# Tuning a helical minibinder against a P44/Msp2 outer membrane protein

The starting design is a 91-residue minibinder with three helices. The first two lie across the strands of the target, a P44/Msp2 family outer membrane protein from Cerasicoccus, while the third reaches strands and loops to one side.

Target sequence: MTNSKKILAIGAVALLASATQAVAEGGEWYISAKGGANFPDQGLDTGWQIDGGIGYRFFLDESVNKGTDNEFALRLEFNPGFLQNKPSGATNNVNVGRFMGNVLLDVPVIDWAYLYGGLGIGGAYYNVESVDNDFVFAYQGMAGVGFVVAENVKLEVGYRYFTTLDPTLLGFAVTAPKYHAAEAGIRFEF

Starting binder: NDEEEEEELKESIEKLKELAANIMKSDLEFMKMSVKEYLEKNPDDEEAELVEVQYEIFKAAMDIMIDMMSEPDFVEEAVEKIMERFRRRRR

Here is the predicted structure of the unmutated complex.
Amino acid sequence: MTNSKKILAIGAVALLASATQAVAEGGEWYISAKGGANFPDQGLDTGWQIDGGIGYRFFLDESVNKGTDNEFALRLEFNPGFLQNKPSGATNNVNVGRFMGNVLLDVPVIDWAYLYGGLGIGGAYYNVESVDNDFVFAYQGMAGVGFVVAENVKLEVGYRYFTTLDPTLLGFAVTAPKYHAAEAGIRFEF
Amino acid sequence: NDEEEEEELKESIEKLKELAANIMKSDLEFMKMSVKEYLEKNPDDEEAELVEVQYEIFKAAMDIMIDMMSEPDFVEEAVEKIMERFRRRRR
């Protein structure tokens, strides 16, 4: 516990220091859209998801792919999204609106491709149709491969893990689903 | 003409900025309430301290983005960068 708080506090300081330094070294805004399929536990059938993003890429190393539209970069992103699943054998939906903040790292591997990975935290709104609603703390991880497909345009394919703290429904704590997803999307930088 | 397109772009970016910032602020408020409720319901949970720290990291990250979008020249600089990239694409 104490060591975990130290690690997270160091991470927060590093994020703040990196953002300050990267503003001096340059960067770019972006918007994104992703779609995917998610595979939860807790008796939910496979469902679908859609996500948007608005964020900023902080260029981290001027010598890595400088001027190539495939830079080594840290991303800070606000990521609203929507997931829909059905409990097995049910007609009602479990809808989730997520409102996540992500930190990602883009690592070029060749001139036209990069690996990315990131972590996110935020809030999620559960809407279990005909049952109840709740807003809870949420967290996620994502990783994948990206491709430079045009100037200022990236295509990404990857994996996302998403879950929340247990929501309260009808006065009872309910075990939060753990969502595993395969997703693909596009990013426009400016 | 290009001046009309630029003014429309500026207005659109201003609206997007305000919408994004408002959603982020609302998210922060709901998350703060959710953390408080979690701590009240789970006082002995080992994850309680971690949730507090995670919220503070998220708040710091969102505050950075909001501050960057709030810079006096943000909209003008964003419009300028988009128009410059649009001209390059036309070539």

Binder helix 1 runs from target Phe78 and Phe99 toward Phe135 and Phe137. Helix 2 spans Phe137, Gly101, Leu76 and Trp29, and helix 3 reaches Phe190 and Glu151. All structures and binding effects here are computed, and none has been measured.

Each step is compared with the reference, the best design so far. Substitutions are always in the binder, and the residues they touch belong to the target.

## Step 1: valine 51 to methionine, methionine 65 to leucine

In helix 2, Val51 rests on Phe137, and Met65 on Trp29, Gly55 and Leu76. The pair is predicted to bind much better and becomes the reference.

Met51 extends to Tyr139 and Leu165, while Leu65 keeps the old partners and adds Glu77. Longer reach at one site and a less flexible side chain at the other could both help, but their effects cannot be separated.

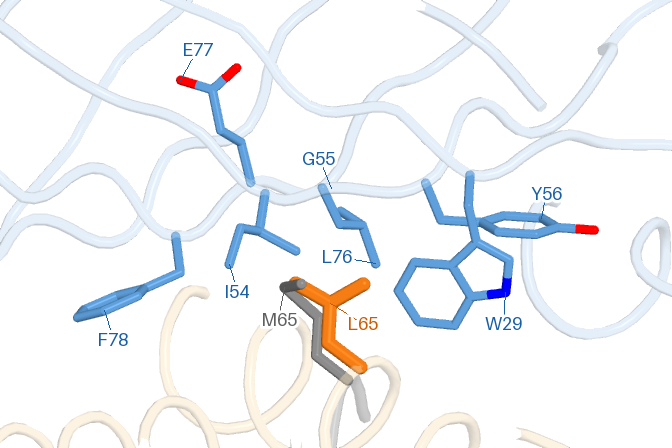
Methionine 65 to leucine near target Trp29, Gly55, Leu76 and Glu77, with the old side chain gray, the new one orange and target residues blue. Only one of the repeated predictions is pictured each time, with dashes for its possible hydrogen bonds; the text follows the consensus of the predictions, so the two can differ.

## Step 2: alanine 78 to glycine

Ala78, in helix 3, only grazes Phe190. The substitution is predicted to weaken binding.

Gly78 makes no lasting contact. Losing the methyl group may matter, as may glycine's tendency to loosen helices.

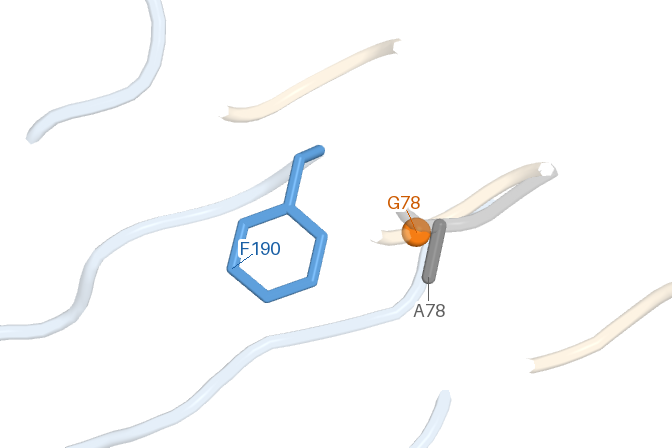
Alanine 78 to glycine beside target Phe190.

## Step 3: methionine 62 to alanine

Met62, in helix 2, lies against Glu77 and Gly101. This change is predicted to destabilize the complex severely.

Ala62 touches Phe78 instead, and the binder settles in a different position. Glycine leaves a low spot on a strand, which methionine can probably fill and alanine cannot.

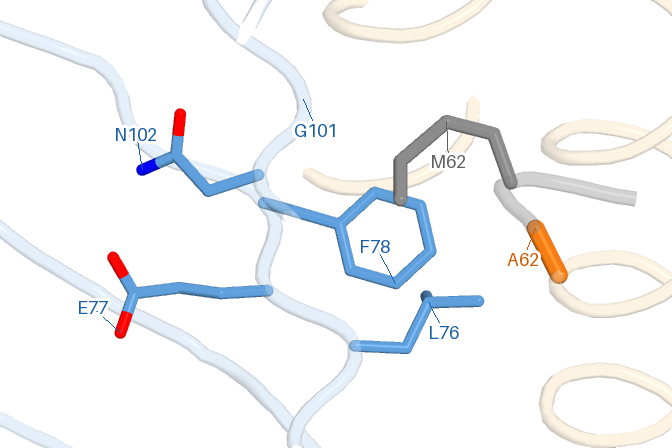
Methionine 62 to alanine near target Glu77, Phe78 and Gly101.

## Step 4: glutamate 46 to aspartate, arginine 89 to leucine

Glu46 in helix 2 brushes Lys5, and Arg89 in helix 3 hydrogen bonds to the Glu151 backbone. Predicted binding is essentially unchanged, so the reference stays.

Neither replacement holds a contact, suggesting that these peripheral interactions contribute little.

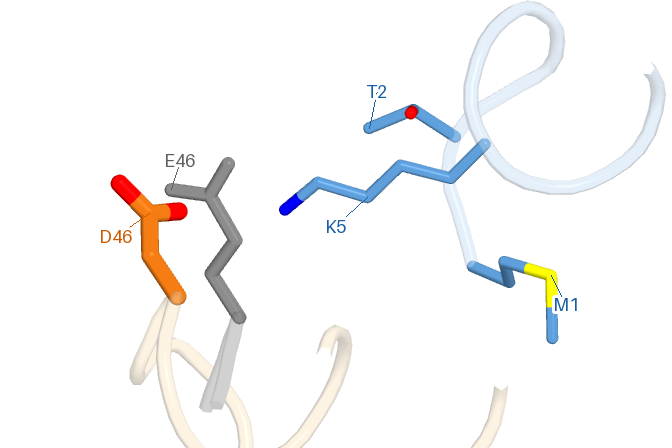
Glutamate 46 to aspartate near target Met1, Thr2 and Lys5.

## Step 5: aspartate 27 to isoleucine

Asp27, in helix 1, meets Phe99 and Gly122 and hydrogen bonds to the Gly123 backbone. The variant comes out behind in the prediction.

Ile27 touches Phe99 and Phe135, but its side chain cannot hydrogen bond. The extra hydrophobic surface apparently does not repay that loss.

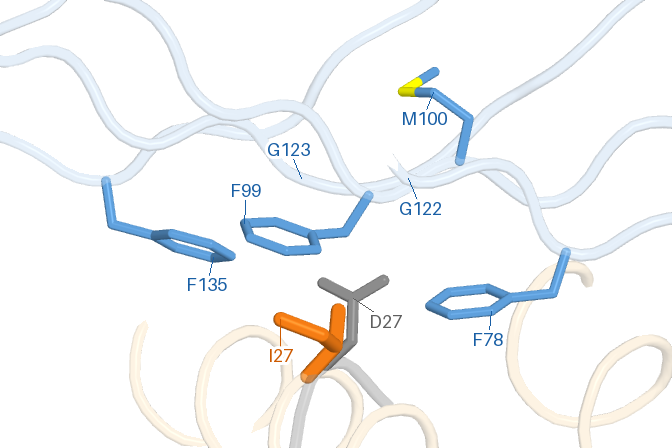
Aspartate 27 to isoleucine among target Phe99, Gly122, Gly123 and Phe135.

## Step 6: alanine 20 to glycine, phenylalanine 30 to tyrosine, tyrosine 38 to phenylalanine

Along helix 1, Ala20 has no regular partner, Phe30 covers Gly123, Phe135 and Val136, and Tyr38 touches Leu165. The combination is predicted to bind worse.

Gly20 skims Phe78, Tyr30 retains only Phe135, and Phe38 loses Leu165. Reduced packing or a more flexible helix could be responsible.

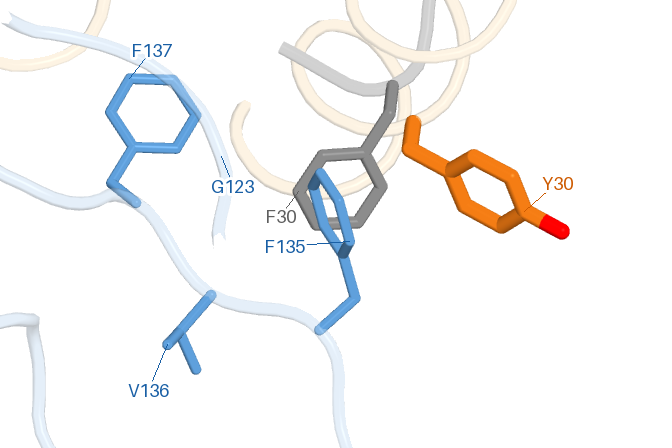
Phenylalanine 30 to tyrosine near target Gly123, Phe135 and Val136.

## Step 7: phenylalanine 30 to valine, leucine 65 to valine

Phe30 sits on the Phe135 patch, and Leu65 on Trp29, Gly55, Leu76 and Glu77. The variant falls far behind in the prediction.

No reliable binding arrangement emerges, so there are no new contacts to read. Valine is smaller than either original and less suited to helices, which could hurt at either site.

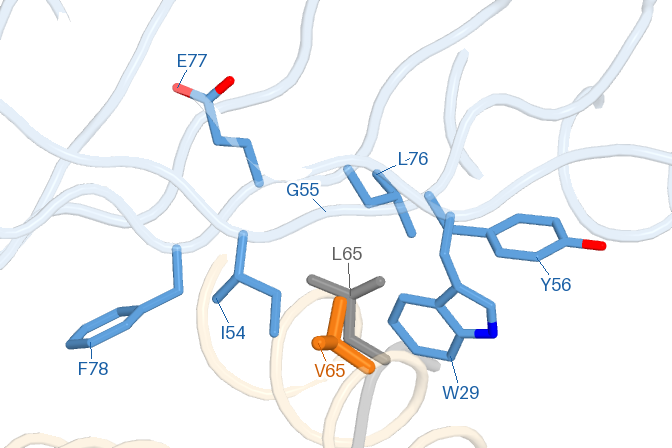
Leucine 65 to valine, with target Trp29, Gly55, Leu76 and Glu77.

## Step 8: phenylalanine 30 to threonine, methionine 31 to threonine, leucine 50 to tyrosine

Phe30 again starts on the Phe135 patch, Met31 touches Ile121, Gly122 and Phe137, and Leu50 in helix 2 has no consistent contact. Predicted binding holds about level, and the reference is kept.

Thr30 retains Phe135, and Tyr50 remains unengaged. Thr31 loses Ile121 but hydrogen bonds to the Gly123 backbone, perhaps offsetting lost packing. Since position 30 can shrink here, Val65 becomes the likelier culprit in step 7.

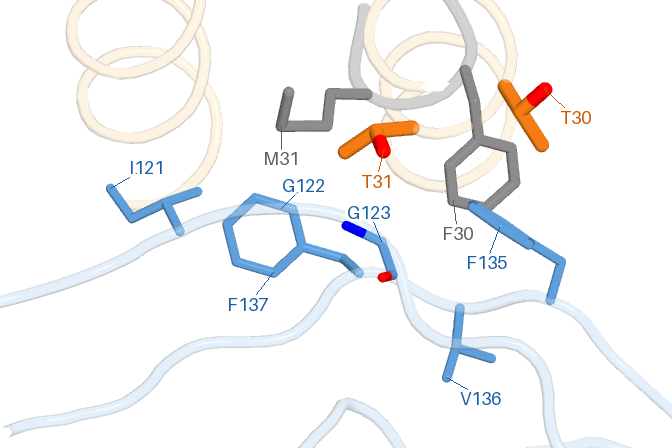
Methionine 31 to threonine and phenylalanine 30 to threonine near target Gly122, Gly123, Phe135 and Phe137.

## Step 9: methionine 69 to leucine

Met69, in helix 2, leans on Trp29. The substitution is predicted to strengthen binding, giving a new reference.

Leu69 has the same partner, so the contacts do not explain the gain. Leucine may simply present a more rigid surface to the indole ring.

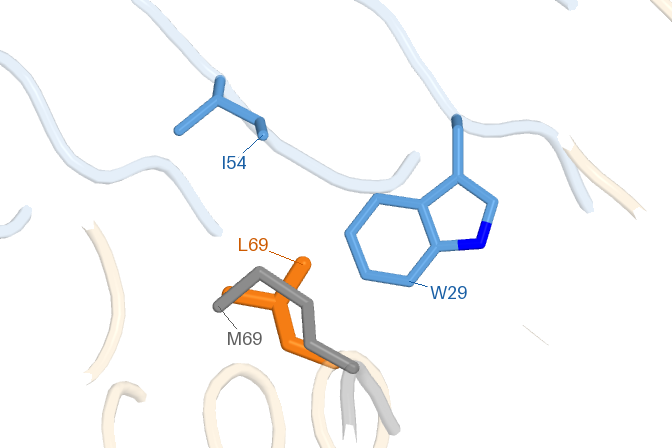
Methionine 69 to leucine near target Trp29 and Ile54.

## Step 10: phenylalanine 58 to tyrosine

Binder Phe58, in helix 2, lies across Gly101, Asn102, Val103, Leu119, Gly120 and Ile121. With tyrosine, the design is predicted to bind much worse.

Tyr58 hydrogen bonds to the Phe99 backbone and moves toward Met100 and Gly122, while binder Asp27 loses its bond to Gly123. Accommodating the hydroxyl seems to pull the ring from a good nonpolar seat.

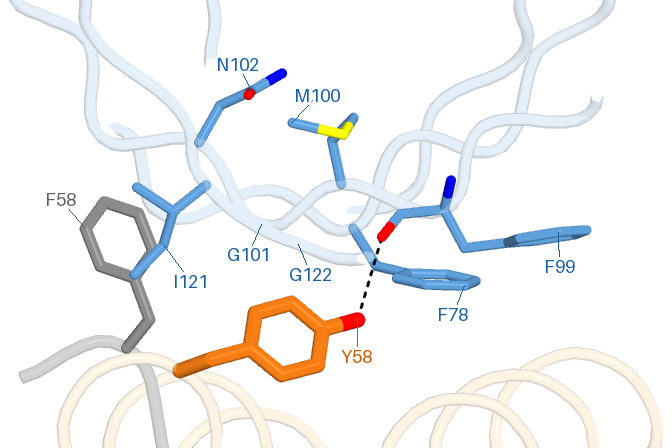
Phenylalanine 58 to tyrosine among target Phe99, Met100, Gly101, Ile121 and Gly122.

## Step 11: valine 53 to alanine

Val53, in helix 2, touches Lys5 on a target helix. The prediction shows no real difference, and valine stays.

Ala53 gives up that contact, which is probably of little value.

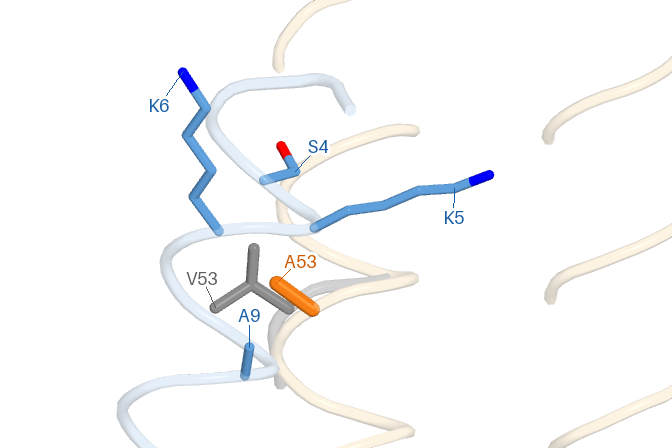
Valine 53 to alanine near target Lys5 and Ala9.

## Step 12: methionine 31 to isoleucine, alanine 61 to isoleucine

Met31 meets Ile121, Gly122 and Phe137, while Ala61 in helix 2 meets Leu76. Together the substitutions are predicted to weaken binding sharply.

Ile31 trades Ile121 for Gly123, Ile61 adds Gly101 and Val103, and binder Asp27 loses its hydrogen bond. Branched bulk at either site may wedge the helices out of place.

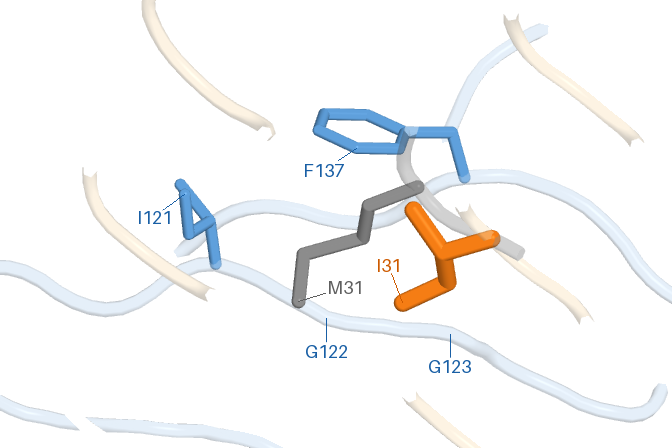
Methionine 31 to isoleucine near target Ile121, Gly122, Gly123 and Phe137.

## Step 13: alanine 20 to serine, isoleucine 23 to methionine, serine 34 to lysine

In helix 1, Ala20 lightly touches Phe78, Ile23 rests on that ring, and Ser34 meets Phe137. This set is predicted to stabilize the complex and becomes the reference.

Ser20 contacts target Ile54, and Met23 spans Phe78 and Pro80. Lys34 forms a salt bridge with Asp134 and hydrogen bonds to the Phe135 backbone. Charge pairing is an appealing explanation, though any of the three could contribute.

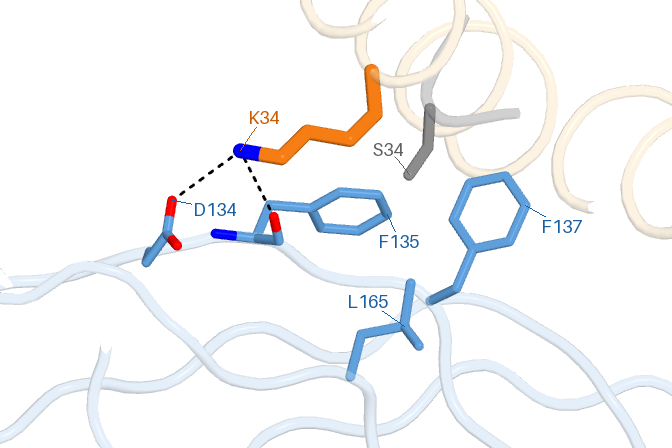
Serine 34 to lysine near target Asp134, Phe135 and Phe137.

## Step 14: leucine 16 to alanine, leucine 65 to phenylalanine

Leu16, in helix 1, touches target Ile54, while Leu65 sits among Trp29, Leu76, Glu77 and Phe78. The pair is predicted to bind far worse.

The modelling finds no dependable placement for the binder. Phenylalanine may overfill a site that valine underfills, although losing Leu16 could also be responsible.

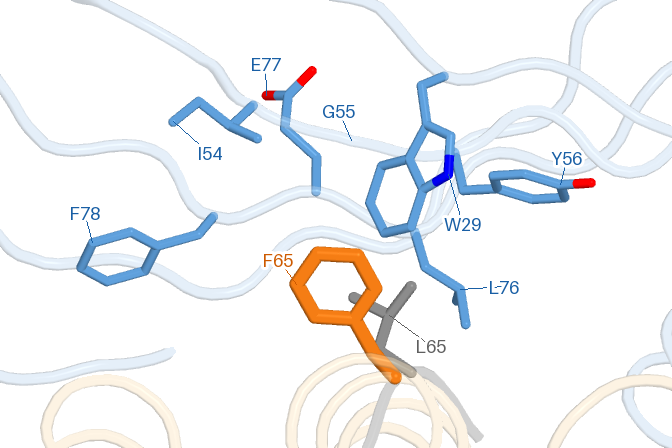
Leucine 65 to phenylalanine, with target Trp29, Leu76, Glu77 and Phe78.

## Step 15: lysine 34 to glutamine

Lys34 engages Asp134 and the Phe135 backbone. Glutamine comes out behind in the prediction.

Gln34 loses both interactions and only brushes Phe135 and Phe137. This isolated change supports the idea that lysine's charge and reach are useful here.

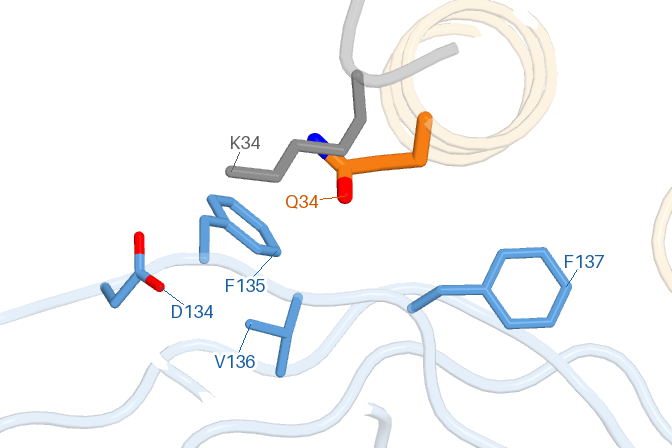
Lysine 34 to glutamine near target Asp134, Phe135 and Phe137.

## Step 16: glutamine 54 to serine, alanine 61 to isoleucine, methionine 62 to alanine

In helix 2, Gln54 touches Phe137 and hydrogen bonds to Tyr139, Ala61 grazes Leu16 and Leu76, and Met62 covers Phe78 and Gly101. The combination is predicted to destabilize the complex greatly.

Ser54 keeps only Phe137, Ile61 meets Gly101, and Ala62 loses contact. Ala62 is a strong suspect given step 3, but the other substitutions may add to the damage.

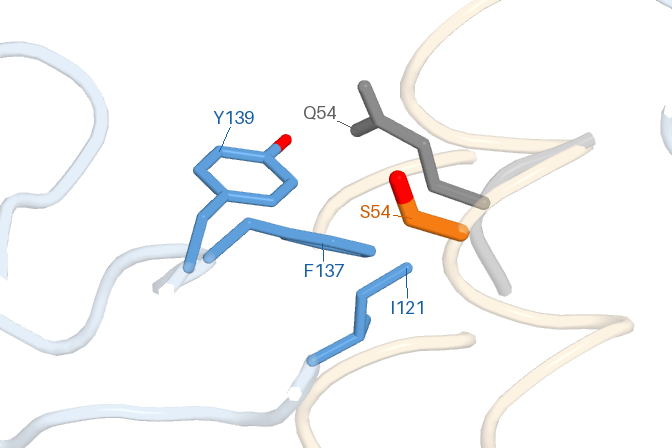
Glutamine 54 to serine near target Ile121, Phe137 and Tyr139.

## The final design

The best design comes from step 13 and is predicted to bind much better than the start, with a confidently modelled interface. It carries Ser20, Met23, Lys34, Met51, Leu65 and Leu69.

Final binder: NDEEEEEELKESIEKLKELSANMMKSDLEFMKMKVKEYLEKNPDDEEAELMEVQYEIFKAAMDILIDMLSEPDFVEEAVEKIMERFRRRRR

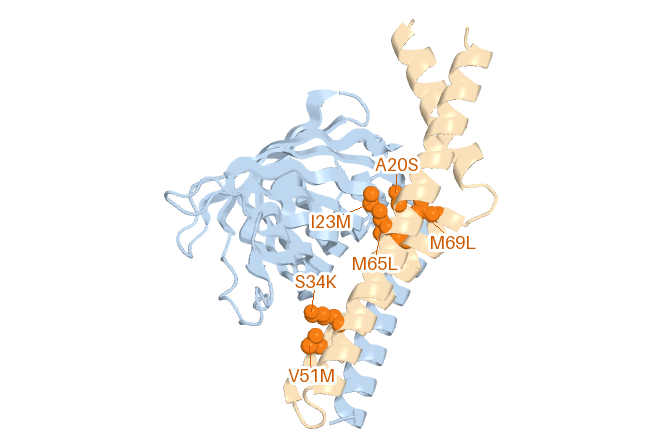
The final complex, with the target pale blue, the binder pale orange and side chains that differ from the start as orange spheres.

## What this target wants

The predictions favor close nonpolar packing from binder helix 2: phenylalanine at 58 and methionine at 62 over target Gly101, and leucine at 69 against Trp29. Leucine at 65 beside Trp29 and methionine at 51 on Phe137 also look favorable, though they were introduced together.

In helix 1, they favor specific polar partners: aspartate at 27 for the target's Gly123 backbone and lysine at 34 for its Asp134. Binder positions 46, 53 and 89 appear forgiving.

They disfavor tyrosine at 58, alanine at 62, isoleucine at 27 and glycine at 78. Enlarging position 61 or resizing 65 also looks risky, although that evidence comes only from combined substitutions.